# An antibody Fv against a bacterial acyl carrier protein

The target is the acyl carrier protein of an Omnitrophica bacterium: MKTDEILHVIYDVIDDFNEEYDDYHLEKNPNTILFGPGRQLDSLGFVNLIVAVEERLCDETGQSLTLADEKAMSRQNSPFRTIATLSEYIQSRLEEQS

The starting Fv, with VH and VL each numbered sequentially, is: VH: EVQLVQSGAEVKKPGASVKVSCKASGYTFTNSSIYWVRQAPGQGLEWIGEIFPKNSLTNFNEKFKSRATLTVDTSTSTAYLELSSLRSEDTAVYYCARGTYWEYWGQGTLVTVSS VL: DIQMTQSPSSLSASVGDRVTITCKASQNIDGFLAWFQQKPGKAPKGLIYSADTLQSGVPSRFSGSGSGTDFTLTISSLQPEDFATYYCQQSTILKYTFGQGTKVEIK

Structure prediction before any mutation:
């Protein structure tokens, strides 16, 4: 799955979140902050977003990928920091499984 | 304006359970986690757990996981903490809080556990 | 399990003093550090989040610094309303730990 396809998955999940959650105004931009300083979502809100991405990826690829992993989230250079770093992380994880 | 209003003080005997409520207003209740914290007299703050109201996703301090239950009623915008098998060490003020950066706190609920 | 250790446990200071409180994490928490103020009989009040960002309405005499494991709250010129207990909190995802508190008392 290519990076721009992964971005579209993330952007679709963000659209669903923005519609369901009046207080969220997540921009569909590679630099949008998802995790860490400057984030809009609280920790469980973020976990819910990541699980929704996992579910959408499973629907599209048939692969069961676990992204909501405490080790990955607590890394000094978290792959969850922005939409861009998340999409790169997803791509690398999908490649590892194939 | 965001407000968290908690239920009144409780006096309980050891072995009983207590259920503290936290009624939220001024924001979309389902969009933000509710945190639960307690403070024993003269002591510091201790995180108990949190709940995301949209789907009741919970996360607990392991110390409380076996005795604490977190629930929500989205129709009344109210979160609940239930703590079972109470001991005298559970005497504390119990707080709810919310927001990504813990911006808003309830006024606290004193729970006293004595024989 | 991340432990948060504050120093000092208490201090006495005069109005106008510069006050510094430190908080040390048992492991790297990046910038996931908040500071809270609590007065007797009141709920805690957020002062600083993300190590160095002031909460809305917090006076500019409060500042936070640090990253990794070592963090500092500074009050540049102590005011009468600043006599309180201060708590640091780490908030790495899925876990929240408070320091034991630092009581700031009038001299």
């Amino acid at each position: 799955m290519k990076t721009d396809e992964i971005l579209h998955v993330i952007y679709d999940v963000i659209d669903d979140f923005n519609e369901e959650y009046d207080d969220y105004h997540l921009e569909k931009n590679p630099n949008t902050i998802l995790f860490g300083p400057g984030r809009q979502l609280d920790s469980l809100g973020f976990v819910n977003l990541i699980v929704a991405v996992e579910e959408r990826l499973c629907d599209e690829t048939g692969q069961s990928l676990t992204l909501a992993d405490e080790k990955a989230m607590s890394r000094q250079n978290s792959p969850f920091r922005t939409i861009a770093t998340l999409s790169e992380y997803i791509q690398s994880r999908l490649e590892e499984q194939s | 304006e965001v407000q968290l209003v908690q239920s009144g003080a409780e006096v309980k005997k050891p072995g009983a359970s207590v259920k503290v409520s936290c009624k939220a207003s001024g924001y979309t209740f389902t969009n933000s986690s509710i945190y639960w914290v307690r403070q024993a007299p003269g002591q510091g703050l201790e995180w108990i757990g949190e709940i995301f109201p949209k789907n009741s996703l919970t996360n607990f301090n392991e110390k409380f996981k076996s005795r604490a239950t977190l629930t929500v009623d989205t129709s009344t915008s109210t979160a609940y903490l239930e703590l079972s098998s109470l001991r005298s060490e559970d005497t504390a003020v119990y707080y709810c809080a919310r927001g990504t950066y813990w911006e808003y706190w309830g006024q606290g609920t004193l729970v006293t556990v004595s024989s | 399990d991340i432990q948060m250790t504050q120093s000092p446990s208490s201090l006495s200071a005069s109005v106008g003093d510069r006050v510094t409180i430190t908080c040390k994490a048992s492991q790297n928490i990046d910038g996931f550090l908040a500071w809270f103020q609590q007065k007797p009989g009141k709920a805690p009040k957020g002062l600083i989040y993300s190590a160095d960002t002031l909460q809305s309405g917090v006076p500019s005499r409060f500042s936070g610094s640090g990253s990794g494991t070592d963090f500092t709250l500074t009050i540049s010129s102590l005011q009468p309303e600043d006599f309180a207990t201060y708590y640091c909190q780490q908030s790495t995802i899925l876990k929240y730990t408070f320091g034991q508190g630092t009581k700031v008392e009038i001299k």

Every structure and effect described here is computed, not measured, and each outcome rests on a model's assessment of the predicted interface.

## CDR-H3 and the target loop leading to Asp42

The first variant has arginine in place of VH Thr100. The threonine lies against target Arg39, Leu41 and Asp42 and hydrogen-bonds to the backbone of Gln40 and Asp42. The replacement is predicted to impair binding, and threonine stays. Arginine still touches the loop, but its backbone hydrogen bonds go to target Arg39 and Gln40, and it forms no salt bridge with Asp42. A short hydroxyl side chain probably fits this stretch of main chain better than a long, flexible one.

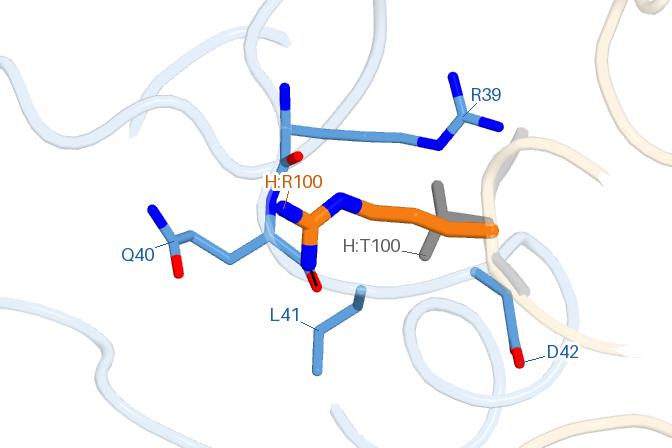
Arginine in place of VH Thr100 beside target Arg39, Gln40, Leu41 and Asp42, with the old side chain gray, the new one orange and the target residues blue. Only one of the repeated predictions is pictured each time, with dashes for its possible hydrogen bonds; the text goes by what most predictions agree on, which may be fewer bonds.

Next comes leucine in place of VH Tyr101, which hydrogen-bonds to the backbone of target Gly38 and Arg39. This variant scores below the starting design and is set aside. Leucine makes no consistent contact with the target, probably because it lacks the reach of an aromatic side chain.

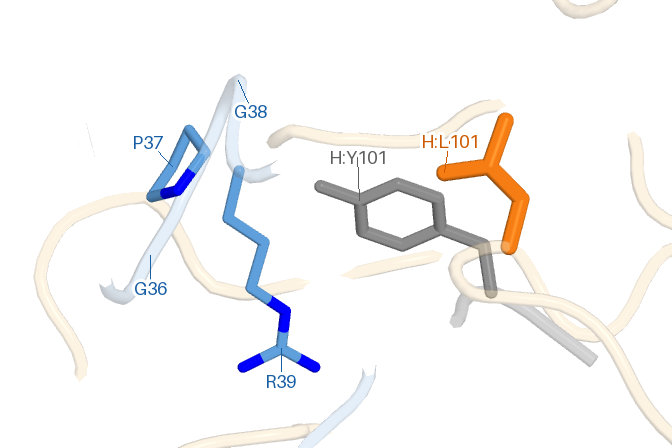
Leucine in place of VH Tyr101, shown with target Gly36, Pro37, Gly38 and Arg39.

## CDR-H1 and CDR-H2 at the acidic loop and the Leu44 helix

Lysine is tried in place of VH Thr28, which only grazes target Asp22 and Asp23. The change is predicted to be neutral and is not kept. Lysine hydrogen-bonds to the backbone of target Glu20 without pairing with either aspartate. Elsewhere, VH Asn31 gains a hydrogen bond to target Asp23, while VH Tyr101 loses its bond to Gly38 and VL Ile93 its contact with Ser43. The gains and losses may simply cancel.

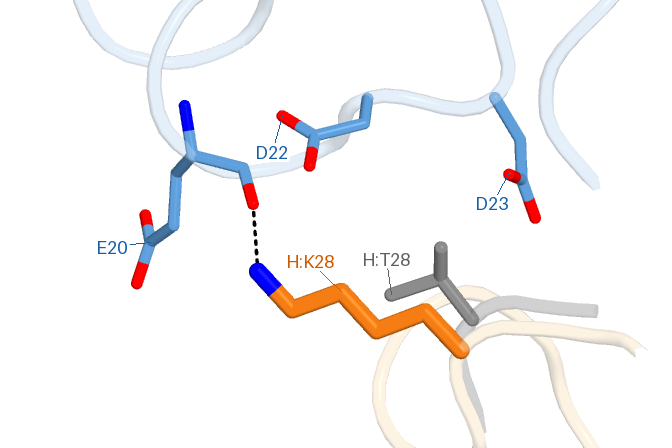
Lysine in place of VH Thr28, shown with target Glu20, Asp22 and Asp23.

Another variant puts proline in place of VH Phe52, whose ring rests on Leu44, Gly45 and Asn48 of a target helix. This is expected to hurt badly, and it is discarded. The model cannot place the Fv on the target with confidence, so no new contacts can be described. Proline restricts the backbone and has no amide hydrogen, so it may distort CDR-H2 as well as removing the cover over target Leu44.

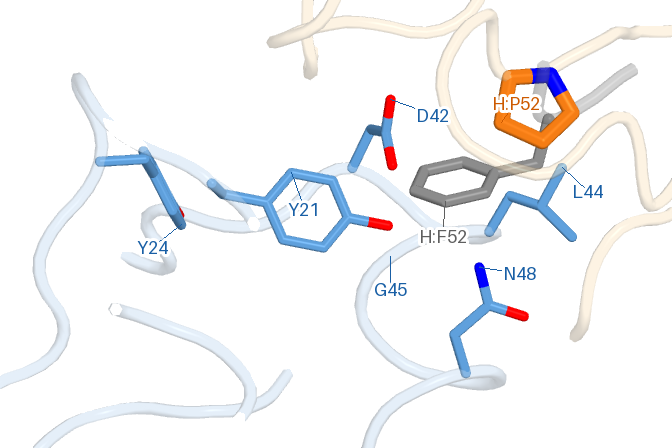
Proline in place of VH Phe52, shown with target Tyr21, Tyr24, Asp42, Leu44, Gly45 and Asn48.

In the same CDR, aspartate goes in place of VH Asn55, a hydrogen-bond partner of target Asn48. The replacement is predicted to be deleterious and is dropped. Aspartate keeps the hydrogen bond, so the contacts do not explain the result. One possibility is that a negative charge is costly at this spot on an acidic target.

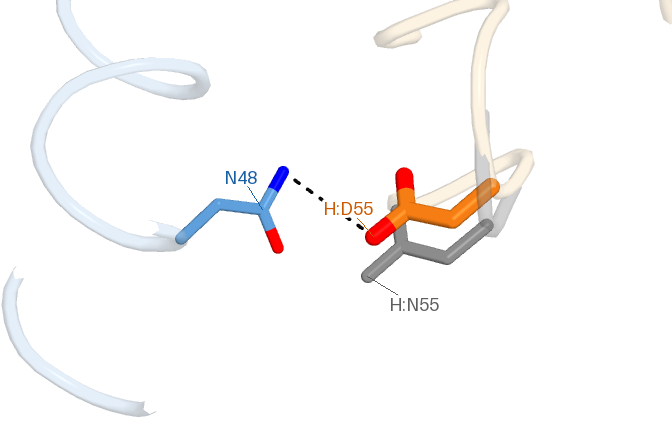
Aspartate in place of VH Asn55, next to target Asn48.

Back in CDR-H1, tyrosine is tested in place of VH Ser32, which has only marginal contact with target Asp42. The variant scores level with the starting design, so serine remains. The ring settles against target Asp23, suggesting that there is room for bulk here but little to gain from laying an aromatic group on a charged residue.

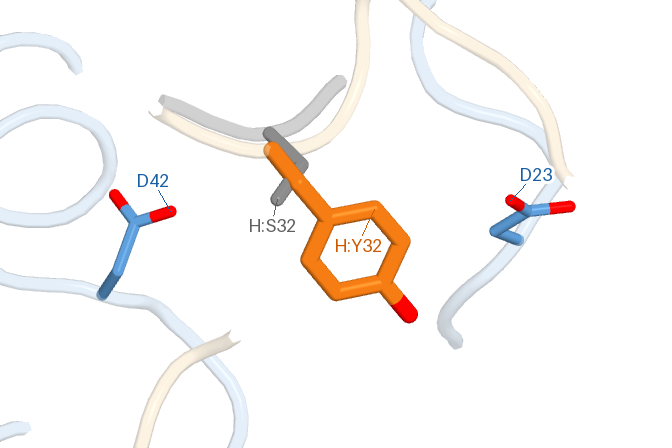
Tyrosine in place of VH Ser32, shown with target Asp23 and Asp42.

The next variant has leucine in place of VH Phe52, the ring that spans target Leu44, Gly45 and Asn48. It is predicted to improve binding and becomes the best design so far. Leucine confines its contact to target Leu44, and VH Asn31 gains a hydrogen bond to target Asp22. A compact aliphatic group may fit against Leu44 more easily than the ring, while leaving the backbone freer than proline does. Touching fewer residues need not mean a poorer fit.

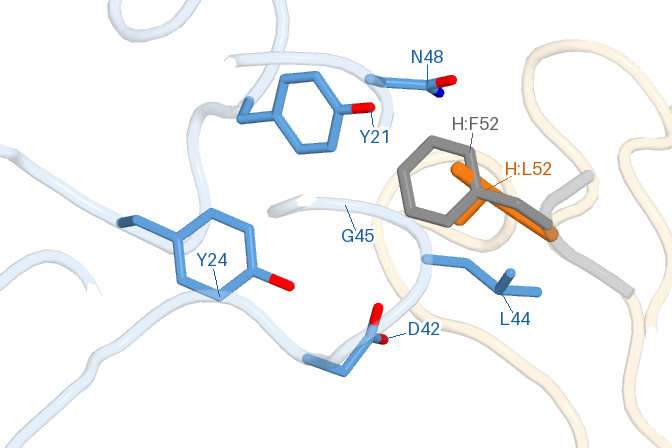
Leucine in place of VH Phe52, shown with target Tyr21, Tyr24, Asp42, Leu44, Gly45 and Asn48.

## CDR-L1 and the target loop at Phe35

On that background, leucine is put in place of VL Phe32, which lies against target Phe35 and Gly36. The variant scores above the best design so far and takes over from it. Leucine keeps those contacts and also reaches target Pro37, although hydrogen bonds from VH Tyr101 to target Gly38 and from VL Asn28 to target Gln76 disappear. The branched side chain probably follows the contour of this nonpolar loop more closely than a flat ring.

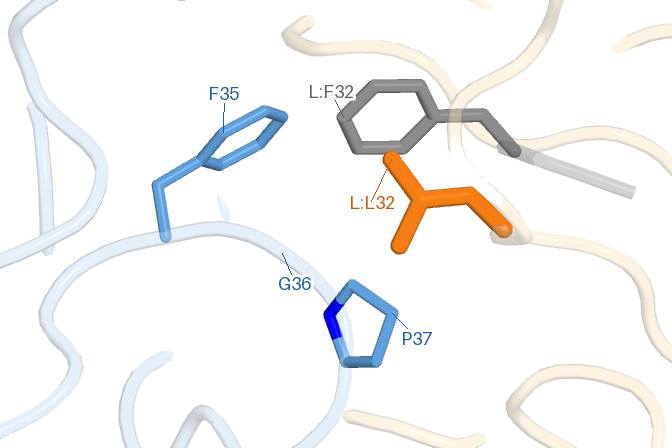
Leucine in place of VL Phe32, against target Phe35, Gly36 and Pro37.

## Polar contacts around target Tyr21, Asn48 and Ser43

With both leucines present, arginine is tried in place of VH Lys54, which at this stage leans on target Tyr21. No real change in binding is predicted, and lysine is retained. Arginine keeps the contact, adds a hydrogen bond to Tyr21 and forms a salt bridge with target Glu20. Such polar contacts may do little more than replace interactions with water.

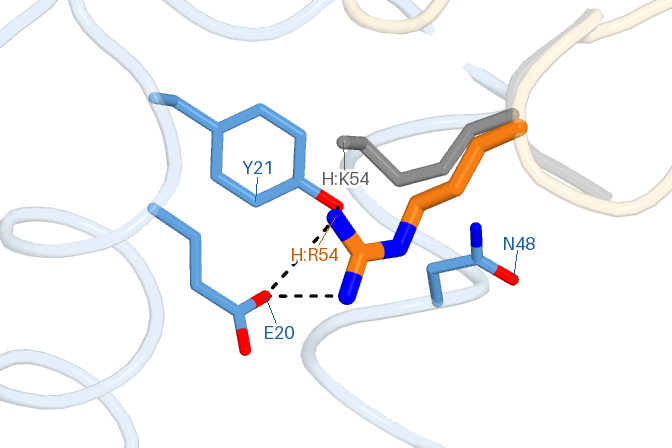
Arginine in place of VH Lys54, shown with target Glu20, Tyr21 and Asn48.

Aspartate is then introduced in place of VH Asn31, which touches target Tyr21 and hydrogen-bonds to Asp22. The replacement is expected to help and joins the two leucines in the best design so far. Aspartate fits against target Tyr21, Asp23 and Tyr24 and hydrogen-bonds to the backbone of Asp22 and Asp23. Its neighbors adjust too: VH Thr28 shifts its hydrogen bond from target Asp22 to Asp23, VH Ser32 bonds to Tyr24, and VH Lys54 bonds to the backbone of Glu20.

The new carboxylate sits close to the like charges of target Asp22 and Asp23, which would ordinarily argue against it. Carboxylates are good acceptors for backbone NH groups, however, and that interaction, together with the surrounding hydrogen bonds, plausibly outweighs the repulsion.

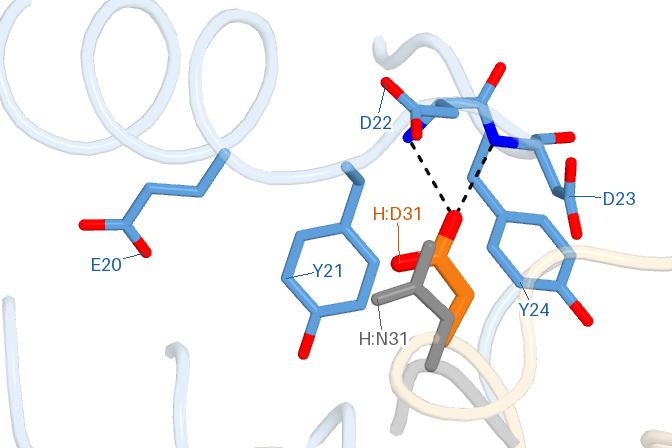
Aspartate in place of VH Asn31, shown with target Glu20, Tyr21, Asp22, Asp23 and Tyr24.

A further variant carries threonine in place of VH Asn55, which still hydrogen-bonds to target Asn48. It scores about the same as the best design so far and is not adopted. Threonine hardly reaches Asn48, so the bond appears dispensable. Since aspartate keeps that bond and fares worse, avoiding a negative charge may matter more here than the bond itself.

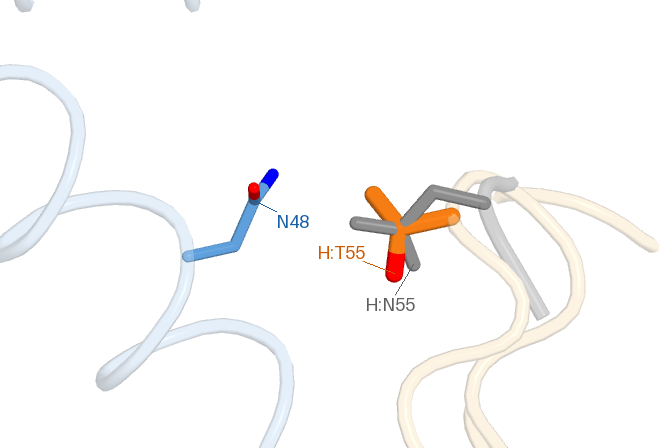
Threonine in place of VH Asn55, near target Asn48.

In CDR-L3, serine goes in place of VL Tyr96, which hydrogen-bonds to target Ser43. The effect is predicted to be neutral, and tyrosine stays. Serine has no lasting contact with the target, which suggests that the tyrosine's hydrogen bond contributes little.

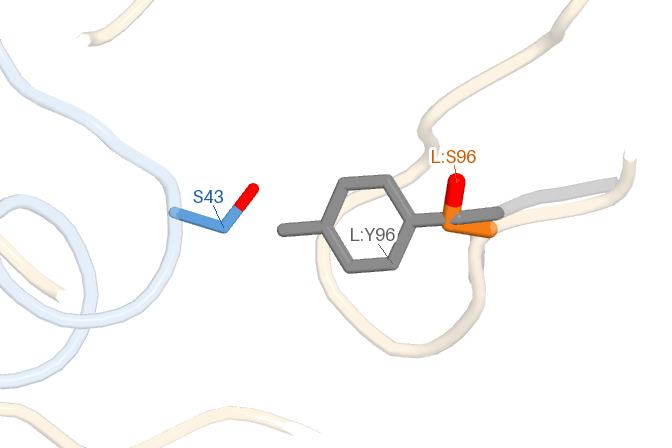
Serine in place of VL Tyr96, shown with target Ser43.

## CDR-H1, CDR-L1 and CDR-H3 against the target's loops

Serine is tested in place of VH Asp31, the residue that nestles against target Tyr21, Asp23 and Tyr24 and bonds to the backbone of Asp22 and Asp23. This is expected to hurt, so aspartate is kept. Serine touches Tyr21 and hydrogen-bonds to Asp23, but no longer holds the backbone. VH Thr28 loses contact with target Asp22, VH Ser32 loses its bond to Tyr24, and VH Lys54 trades its backbone bond to Glu20 for a salt bridge. Relief from charge repulsion apparently does not make up for the lost network.

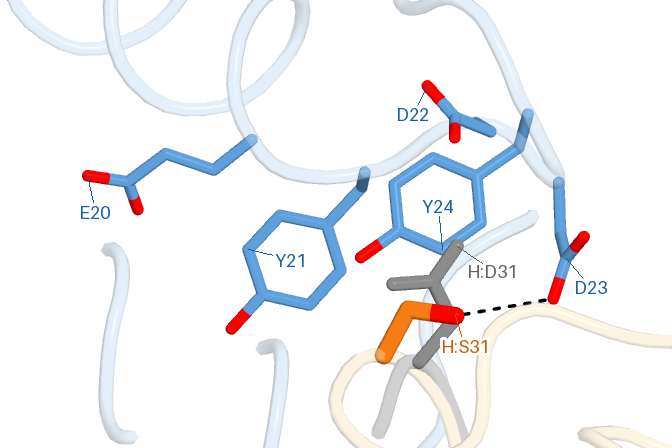
Serine in place of VH Asp31, shown with target Glu20, Tyr21, Asp22, Asp23 and Tyr24.

In CDR-L1, leucine is tried in place of VL Asn28, which rests against target Gln76. Predicted binding is essentially unchanged, and asparagine remains. Leucine makes the same contact, so the position seems indifferent to whether a side chain of this size is polar.

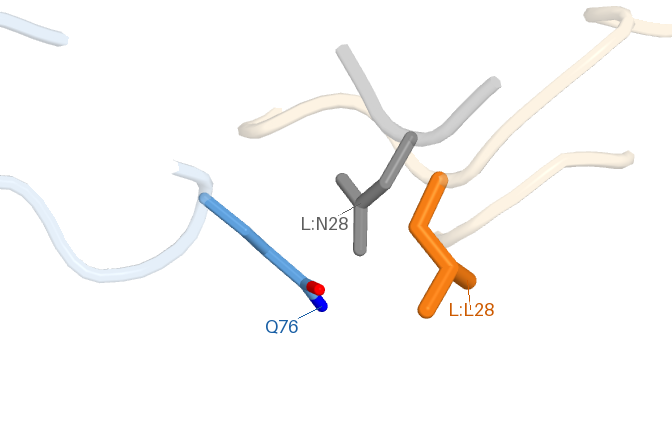
Leucine in place of VL Asn28, next to target Gln76.

Another variant has threonine in place of VH Asp31, with its contacts along target Tyr21 to Tyr24. It scores below the best design so far and is set aside. Threonine retains only the contact with Tyr21, and VH Thr28, Ser32 and Lys54 change just as they do with serine. Comparing asparagine, serine and threonine with aspartate suggests that the carboxylate is what organizes this patch.

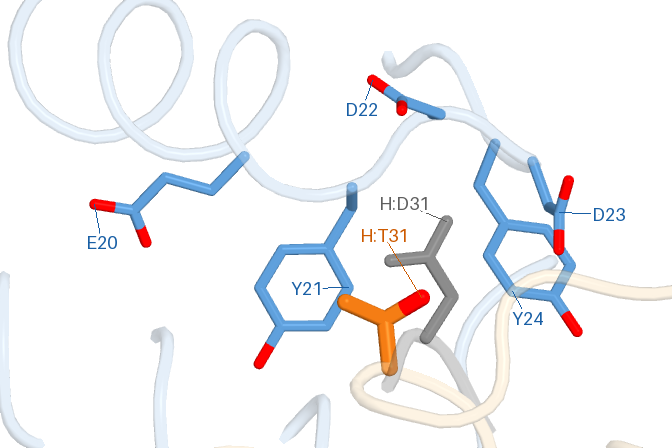
Threonine in place of VH Asp31, shown with target Glu20, Tyr21, Asp22, Asp23 and Tyr24.

In CDR-H3, tryptophan goes in place of VH Tyr101, which now hydrogen-bonds to the backbone of target Arg39. The replacement is predicted to be neutral and is not carried forward. The indole lies against Arg39 instead of hydrogen-bonding to it. Read alongside the leucine variant, this suggests that a large aromatic group able to reach the loop matters more than a particular hydrogen bond.

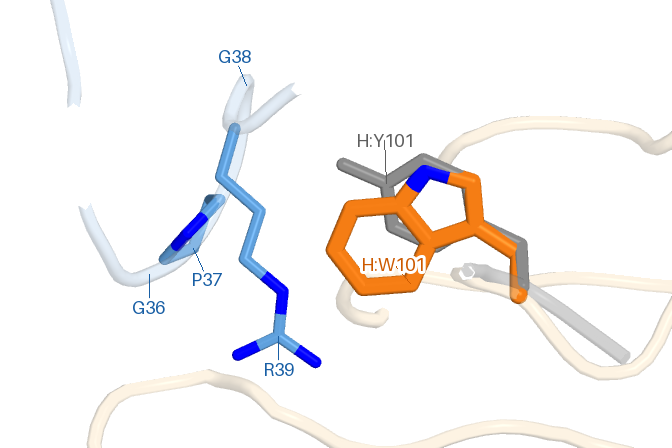
Tryptophan in place of VH Tyr101, shown with target Gly36, Pro37, Gly38 and Arg39.

## The interface as a whole

The best design overall combines VH Asp31, VH Leu52 and VL Leu32. It scores far above the starting design, and its interface is modelled with confidence.

Its sequence is: VH: EVQLVQSGAEVKKPGASVKVSCKASGYTFTDSSIYWVRQAPGQGLEWIGEILPKNSLTNFNEKFKSRATLTVDTSTSTAYLELSSLRSEDTAVYYCARGTYWEYWGQGTLVTVSS VL: DIQMTQSPSSLSASVGDRVTITCKASQNIDGLLAWFQQKPGKAPKGLIYSADTLQSGVPSRFSGSGSGTDFTLTISSLQPEDFATYYCQQSTILKYTFGQGTKVEIK

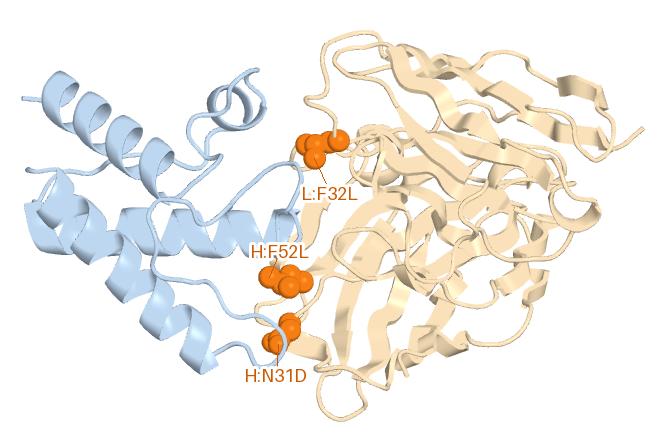
The whole final complex, with the target pale blue, the binder pale orange and the side chains that differ from the start as orange spheres.

The predictions favor leucine over phenylalanine at two nonpolar sites: VH 52 against target Leu44, and VL 32 against target Phe35, Gly36 and Pro37. At the target's acidic loop they favor aspartate at VH 31, where it can hydrogen-bond to the backbone despite the neighboring charges. Along target Arg39 to Asp42 they favor a short threonine at VH 100 and a large aromatic residue at VH 101.

Other modelled contacts go untested. VH Ser33 hydrogen-bonds to target Asp42, VH Glu50 and Leu57 flank Leu44, and VL Ser50 meets Pro37. VL Ile93 and Leu94 cover the start of the target's Leu44 helix, with Ile93 also reaching Phe35 and Met73.

VH 28, 32 and 54 and VL 28 and 96 tolerate the replacements tried without predicted gain, as does VH 55 with threonine. The predictions argue most strongly against proline at VH 52, and also against arginine at VH 100, leucine at VH 101, aspartate at VH 55, and serine or threonine at VH 31. Although the target is acidic, none of the basic replacements tried is predicted to help, so the computed preference is for a close fit to its nonpolar patches and loop backbones over simple charge pairing.